Q: An arginine on a strand of the target, an ASCH domain-containing protein from Halobacteria, faces a 75-residue minibinder. What surrounds it in these sequences?

Target: MSESDPADASANDPADLLPNDRVKQAALSGDVTQLHRGNRYGEEGDTFDIDGVTFELTEVTERKLGDMTDEDAKREGSPSLAAYKERMVEAHGGNFEWDDDADVVRHQFARVE

Starting binder: SLSPEEYLHKVEAEYMREGGVSDYDPLDFEGMVEMARENPEFYELLKRELPGLPAKERLRTALEIYKEFRRAQQQ

This is the structural model for those sequences.
């Protein structure tokens, strides 16, 4: 898999880190506590709201996609890295190719009390 | 008729078939599919605008439109 828009990572809004309602609900329930994106959506300490609940970016780390582990996949709602990859393939109708060298950004977040 | 997901999977498949490089964020694509399911104005805009473009330009144009709609929803 290739990296996304390389030219303007700082233009993204932390509110857009979570791309759909399924992931937003998983963050609210505590089942998802991080997400890898092709661009940076904010800096450590930035906040965003889901349904009136405030979350904070606790760590933001630039990595390669091949650095993902089973533990990363579990924090993102999959039972393993293999399952994570299978979900990506299915979500794209088979038009997804995993590229270990792709640039990604891991965003970890926690609910603010 | 095609669902928004089936339509956009075909747009992605055409992009790859035409030699497109997979250098976009796959979660932007997934967000775009969900927006097309939930927002008929967005989906109808894509169906109106994309066929007039070369097949290899459709996906990136769709993602650009998606990002614009996403930003507008944050207003």
């Amino acid at each position: 898999m290739s990296e996304s828009d390389p030219a303007d990572a700082s233009a993204n809004d932390p509110a857009d880190l979570l791309p759909n309602d399924r992931v937003k609900q998983a963050a609210l329930s505590g089942d998802v506590t991080q997400l890898h994106r092709g661009n940076r959506y904010g800096e450590e300490g930035d906040t965003f709201d889901i349904d009136g609940v405030t979350f904070e970016l606790t760590e933001v780390t630039e990595r390669k996609l091949g650095d993902m582990t089973d533990e990363d996949a579990k924090r993102e709602g999959s039972p393993s890295l293999a399952a994570y990859k299978e979900r990506m393939v299915e979500a794209h109708g088979g038009n997804f190719e995993w590229d270990d060298d792709a640039d990604v950004v891991r965003h970890q977040f926690a609910r603010v009390e | 008729s095609l669902s928004p997901e089936e339509y956009l999977h075909k747009v992605e498949a055409e992009y790859m078939r035409e030699g497109g490089v997979s250098d976009y964020d796959p979660l932007d694509f997934e967000g775009m599919v969900e927006m097309a399911r939930e927002n008929p104005e967005f989906y109808e805009l894509l169906k109106r605008e994309l066929p007039g473009l070369p097949a290899k330009e459709r996906l990136r144009t769709a993602l650009e439109i998606y990002k614009e709609f996403r930003r507008a929803q944050q207003q």

A: That is R37, flanked by the binder's D25, L27 and D28. Nearby, target H92 meets binder H9, E12, P26, F29 and E30, while target D16 faces the binder's fourth helix. All structures and outcomes here are computer predictions, not measurements. Each variant is compared with the baseline, the best design so far.

Q: What does Y24A+D25T do?

A: It ranks far lower, with no reliable pose. Both mutations lie in a binder loop. Y24 has no steady target contact, but D25 forms a salt bridge with target R37 and a hydrogen bond to the G38 backbone. Threonine cannot supply that charge, though losing tyrosine might also unsettle the loop.

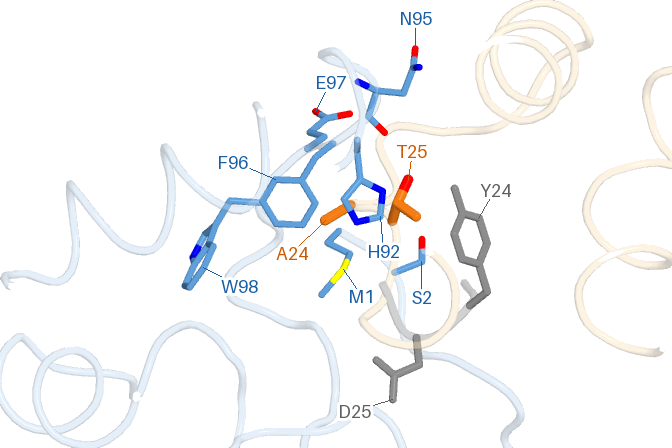
Y24A+D25T overlaid on the earlier pose near target H92, N95 and F96, with old side chains gray, new ones orange and target residues blue. Throughout, dashed lines are the polar contacts of just the one model drawn; a bond that most other predictions lack is treated as absent in the text.

Q: And A55P+K67L?

A: It is predicted to strengthen binding and becomes the baseline. Both positions lie in the fourth helix, and neither steadily touches the target before or after. Binder R70 gains hydrogen bonds to target N12 and Y41, while binder E30 loses one to H92. Any benefit appears indirect.

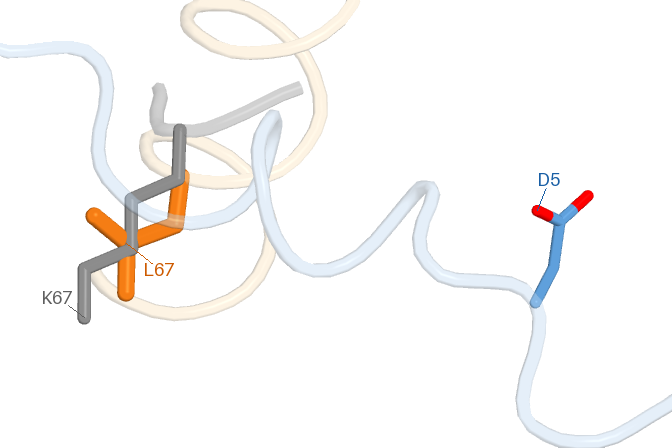
K67L with target D5.

Q: How does F29E+E34K fare?

A: It is far less likely to bind, by the model, and has no trustworthy pose. In the baseline's second helix, F29 rests against target H92, and E34 contacts N20 and the D21 backbone. Replacing a ring with an acid or reversing the charge at 34 could each be responsible.

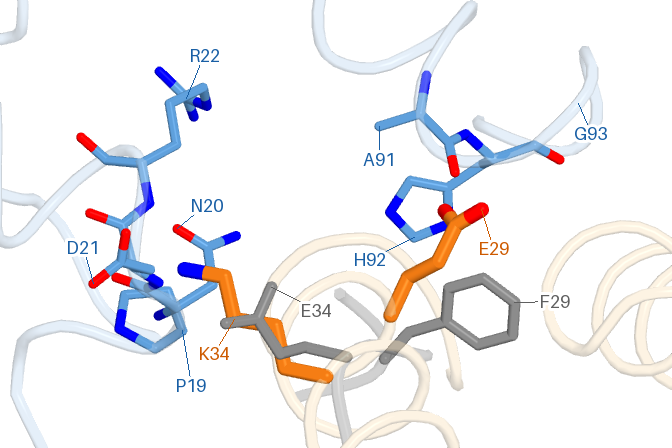
F29E+E34K overlaid on the earlier pose, with target N20, D21 and H92.

Q: What about E12H+L27Y?

A: A large predicted loss, with the placement left uncertain. E12, in the first helix, normally hydrogen-bonds to target H92. L27, in the second, nestles against target P19, L35 and R37. Histidine may miss that bond, and tyrosine may be too bulky for leucine's space.

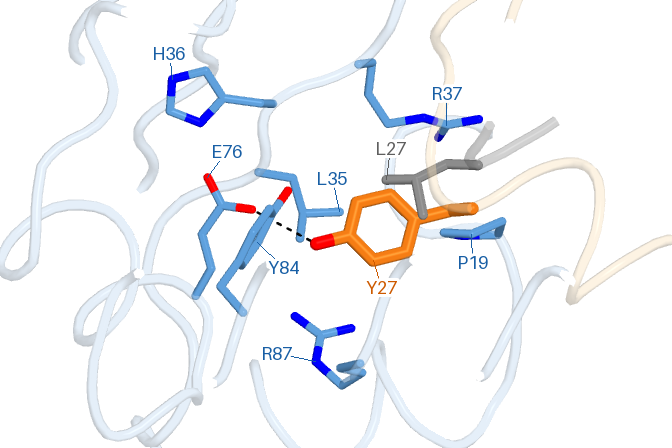
L27Y with target P19, L35 and R37.

Q: What happens with F29Y+Q74R?

A: It is superior by the score, and both mutations are kept. Y29 lies against target H92 as phenylalanine did. In the fourth helix, Q74's hydrogen bond to target D16 gives way to salt bridges from R74 to D13 and D16. A positive charge plausibly suits this acidic loop, although the mutations are not tested separately.

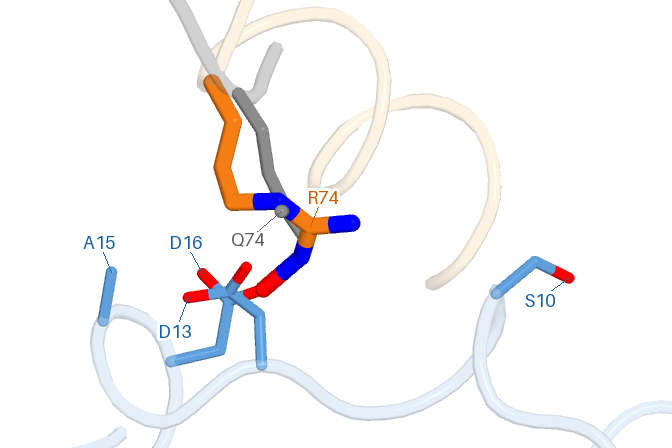
Q74R with target D13, A15 and D16.

Q: And L27Q+L67H?

A: It ranks lower. Binder Q27 still touches target P19 and R37 and adds a hydrogen bond to the H36 backbone, but loses L35. Position 67 stays out of steady contact, while binder R70 lets go of target Y41. The new polar bond may be poor compensation for lost packing.

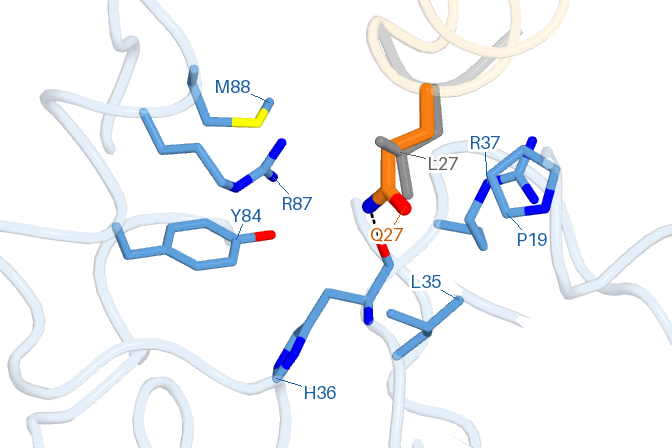
L27Q with target P19, L35, H36 and R37.

Q: How about D25V+D28E?

A: It is predicted to weaken binding sharply, and no dependable pose emerges. Both binder aspartates form salt bridges with target R37, and D28, in the second helix, also hydrogen-bonds to Y41. Valine removes one charge and glutamate moves the other outward, probably spoiling that arrangement.

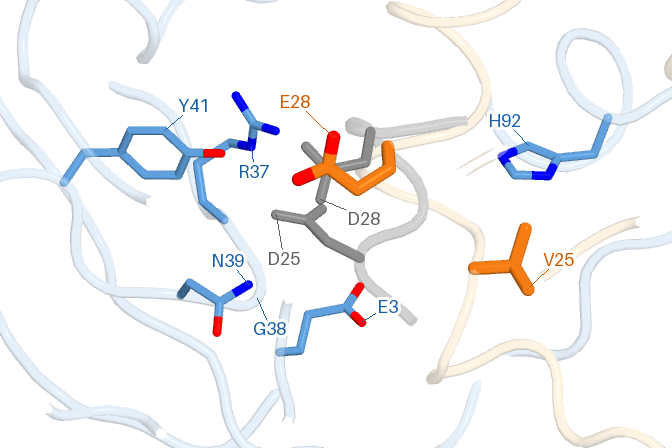
D25V+D28E overlaid on the earlier pose, with target R37, G38 and Y41.

Q: What comes of L27K+Y29F?

A: It is far inferior by the score, without a credible pose. Phenylalanine at 29 already sat against target H92 in earlier baselines, so suspicion falls on lysine. It would put a positive charge beside target R37, where leucine provides nonpolar packing.

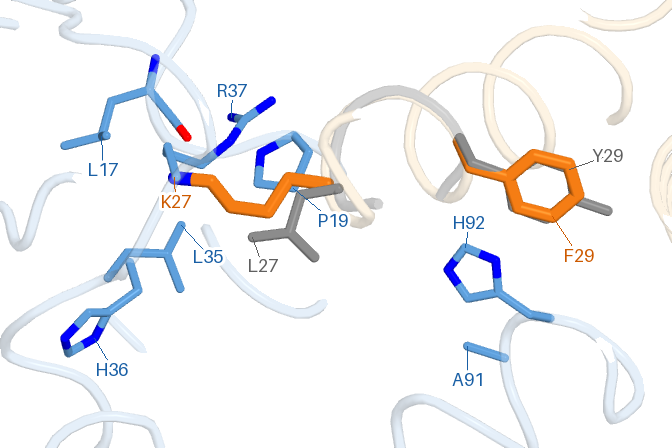
L27K+Y29F overlaid on the earlier pose, with target L35, R37 and H92.

Q: And Y29I+E34D?

A: This one ranks much lower, and the model cannot place it reliably. Isoleucine removes the flat ring lying against target H92, while aspartate shortens the reach toward target N20 and D21. This pair alone cannot show which matters.

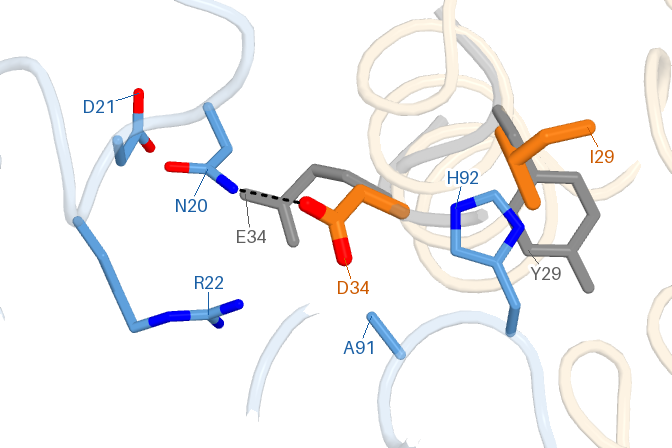
Y29I+E34D with target N20, D21 and H92.

Q: What does S22Q+P51A do?

A: It is more likely to bind, by the model, and takes over as the baseline. In the binder's loop, S22 has no steady contact, whereas the longer Q22 reaches target F96 and hydrogen-bonds to the E97 backbone. Binder M16 loses its packing with N95. Position 51, in the third helix, makes no steady contact either way, so glutamine is the likelier contributor, though unproven.

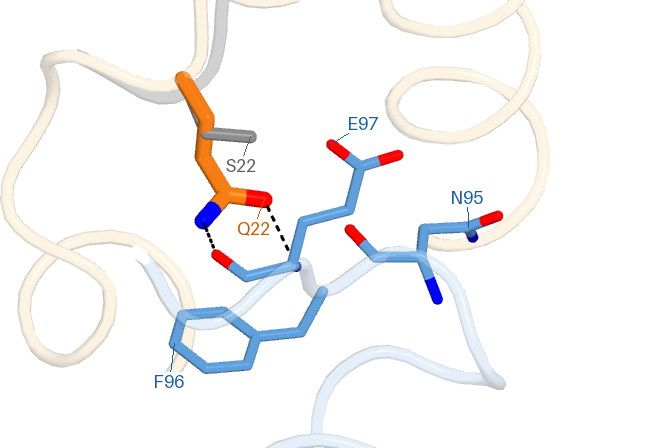
S22Q with target N95, F96 and E97.

Q: How does G31R+R70F turn out?

A: The predicted loss is large. In the second helix, G31 only grazes target P19, while R31 packs against it and hydrogen-bonds to its backbone. F70 still touches target D16 but gives up arginine's salt bridge there and its hydrogen bond to Y41. Binder R74 also loses its packing with D16. Those losses seem to outweigh the new contacts and the removal of a positive charge near target R37.

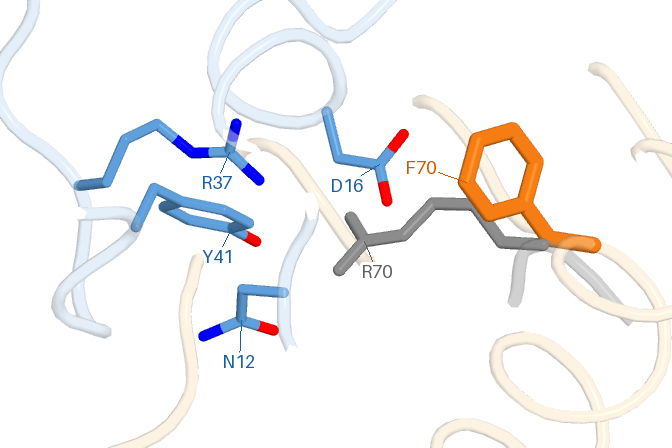
R70F with target D16, R37 and Y41.

Q: What about D25F+E34P?

A: It is much less likely to bind, by the model, and no pose is convincing. Phenylalanine again removes binder D25's salt bridge to target R37. Proline replaces a side chain touching target N20 and could also distort the second helix.

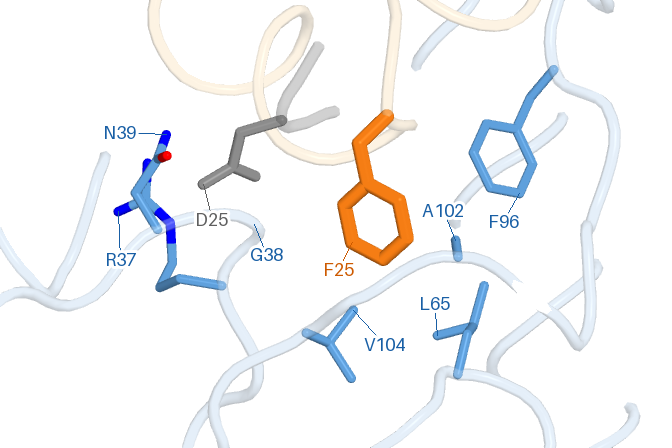
D25F overlaid on the earlier pose, with target R37, G38 and N39.

Q: And E30K+R74A?

A: It is predicted to weaken binding greatly, leaving the pose unresolved. Binder E30, in the second helix, pairs with target R87, so lysine would turn attraction into repulsion. Alanine at 74 cannot keep the salt bridge to target D13. Either could be costly.

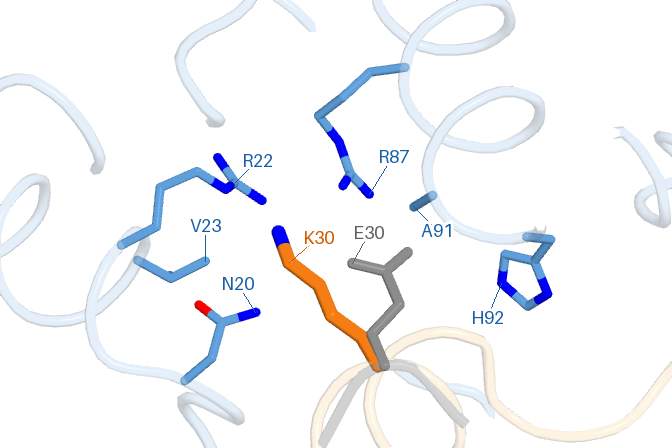
E30K overlaid on the earlier pose, with target R87, A91 and H92.

Q: How does M16Q+E34T compare?

A: It ranks about level, so the baseline stays. M16, in the binder's first helix, only brushes target N95, whereas Q16 packs against it and hydrogen-bonds to its backbone. T34 keeps the contact with target N20, suggesting that position needs no negative charge. Binder L27 also picks up target M88, yet the added contacts bring no clear gain.

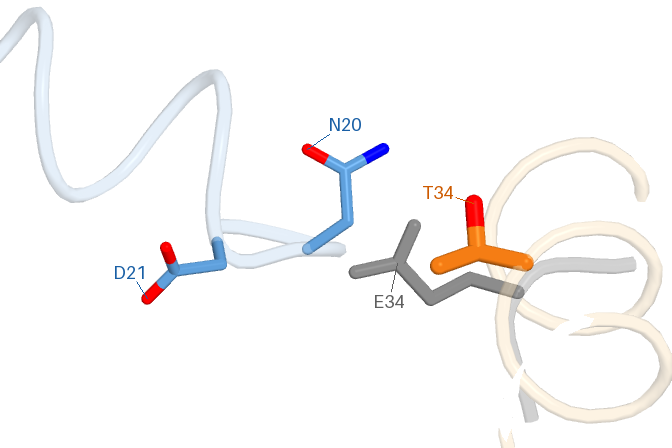
E34T with target N20 and D21.

Q: And M16I+E34D?

A: It is essentially unchanged by the score and is not adopted. Binder I16 rests on target N95, and D34 adds a hydrogen bond to N20. Binder Q22 trades its F96 contact for a hydrogen bond to the N95 backbone. With aspartate tolerated here, the earlier Y29I+E34D loss points more toward the missing ring.

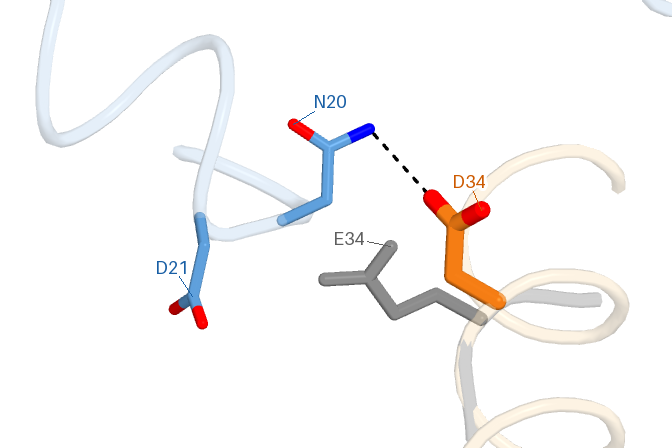
E34D with target N20 and D21.

Q: What does E12N+D28M do?

A: It ranks far lower, and the pose moves. Asparagine at binder position 12 hydrogen-bonds to the target's N95 backbone instead of H92. M28 only skims target R37 and Y41, losing aspartate's salt bridge and hydrogen bond. Backbone hydrogen bonds from binder H9 to N95 and P26 to H92 also vanish. Both acids may help hold the binder in position.

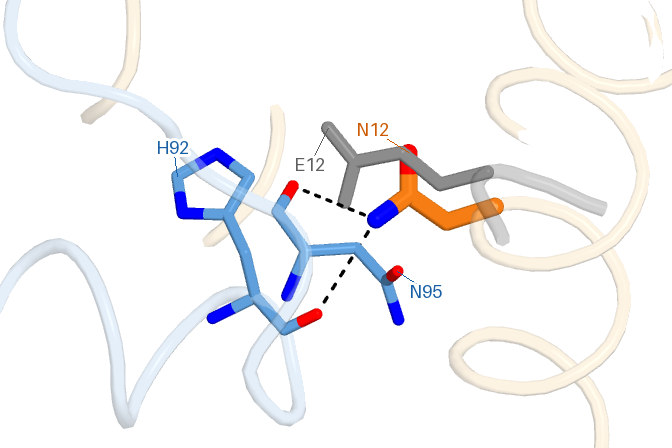
E12N with target H92 and N95.

Q: Which design comes out best?

A: The one carrying S22Q+F29Y+P51A+A55P+K67L+Q74R. It ranks far higher than the start, with a confidently predicted interface.

Final binder: SLSPEEYLHKVEAEYMREGGVQDYDPLDYEGMVEMARENPEFYELLKRELAGLPPKERLRTALEIYLEFRRAQRQ

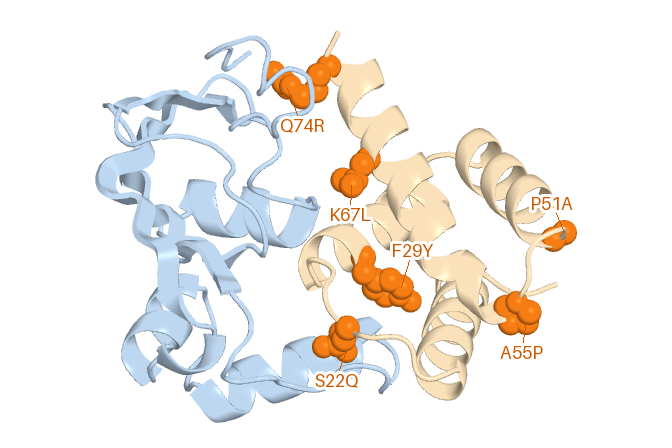
The final complex, with the target pale blue, the binder pale orange and side chains that differ from the start as orange spheres.

Q: What does this target want from a binder?

A: Around target R37, the predictions favor aspartates at binder positions 25 and 28, with leucine at 27 reaching target P19 and L35. Around target H92, they favor glutamate at 12 and an aromatic ring at 29, with binder H9 and P26, never varied, supplying backbone hydrogen bonds. Glutamate at 30 complements target R87.

Arginines at 70 and 74 suit the target's acidic D13 and D16, and glutamine at 22 extends the interface to target F96 and E97. Binder positions 16 and 34 look more forgiving, accepting glutamine or isoleucine and threonine or aspartate, respectively.

Because the mutations come in pairs, individual preferences remain inferences. Still, the predictions argue against removing the acids around R37 or H92, putting lysine opposite the target's arginines, replacing L27 with something polar or bulky, and giving up the ring at 29 or the charge at 70.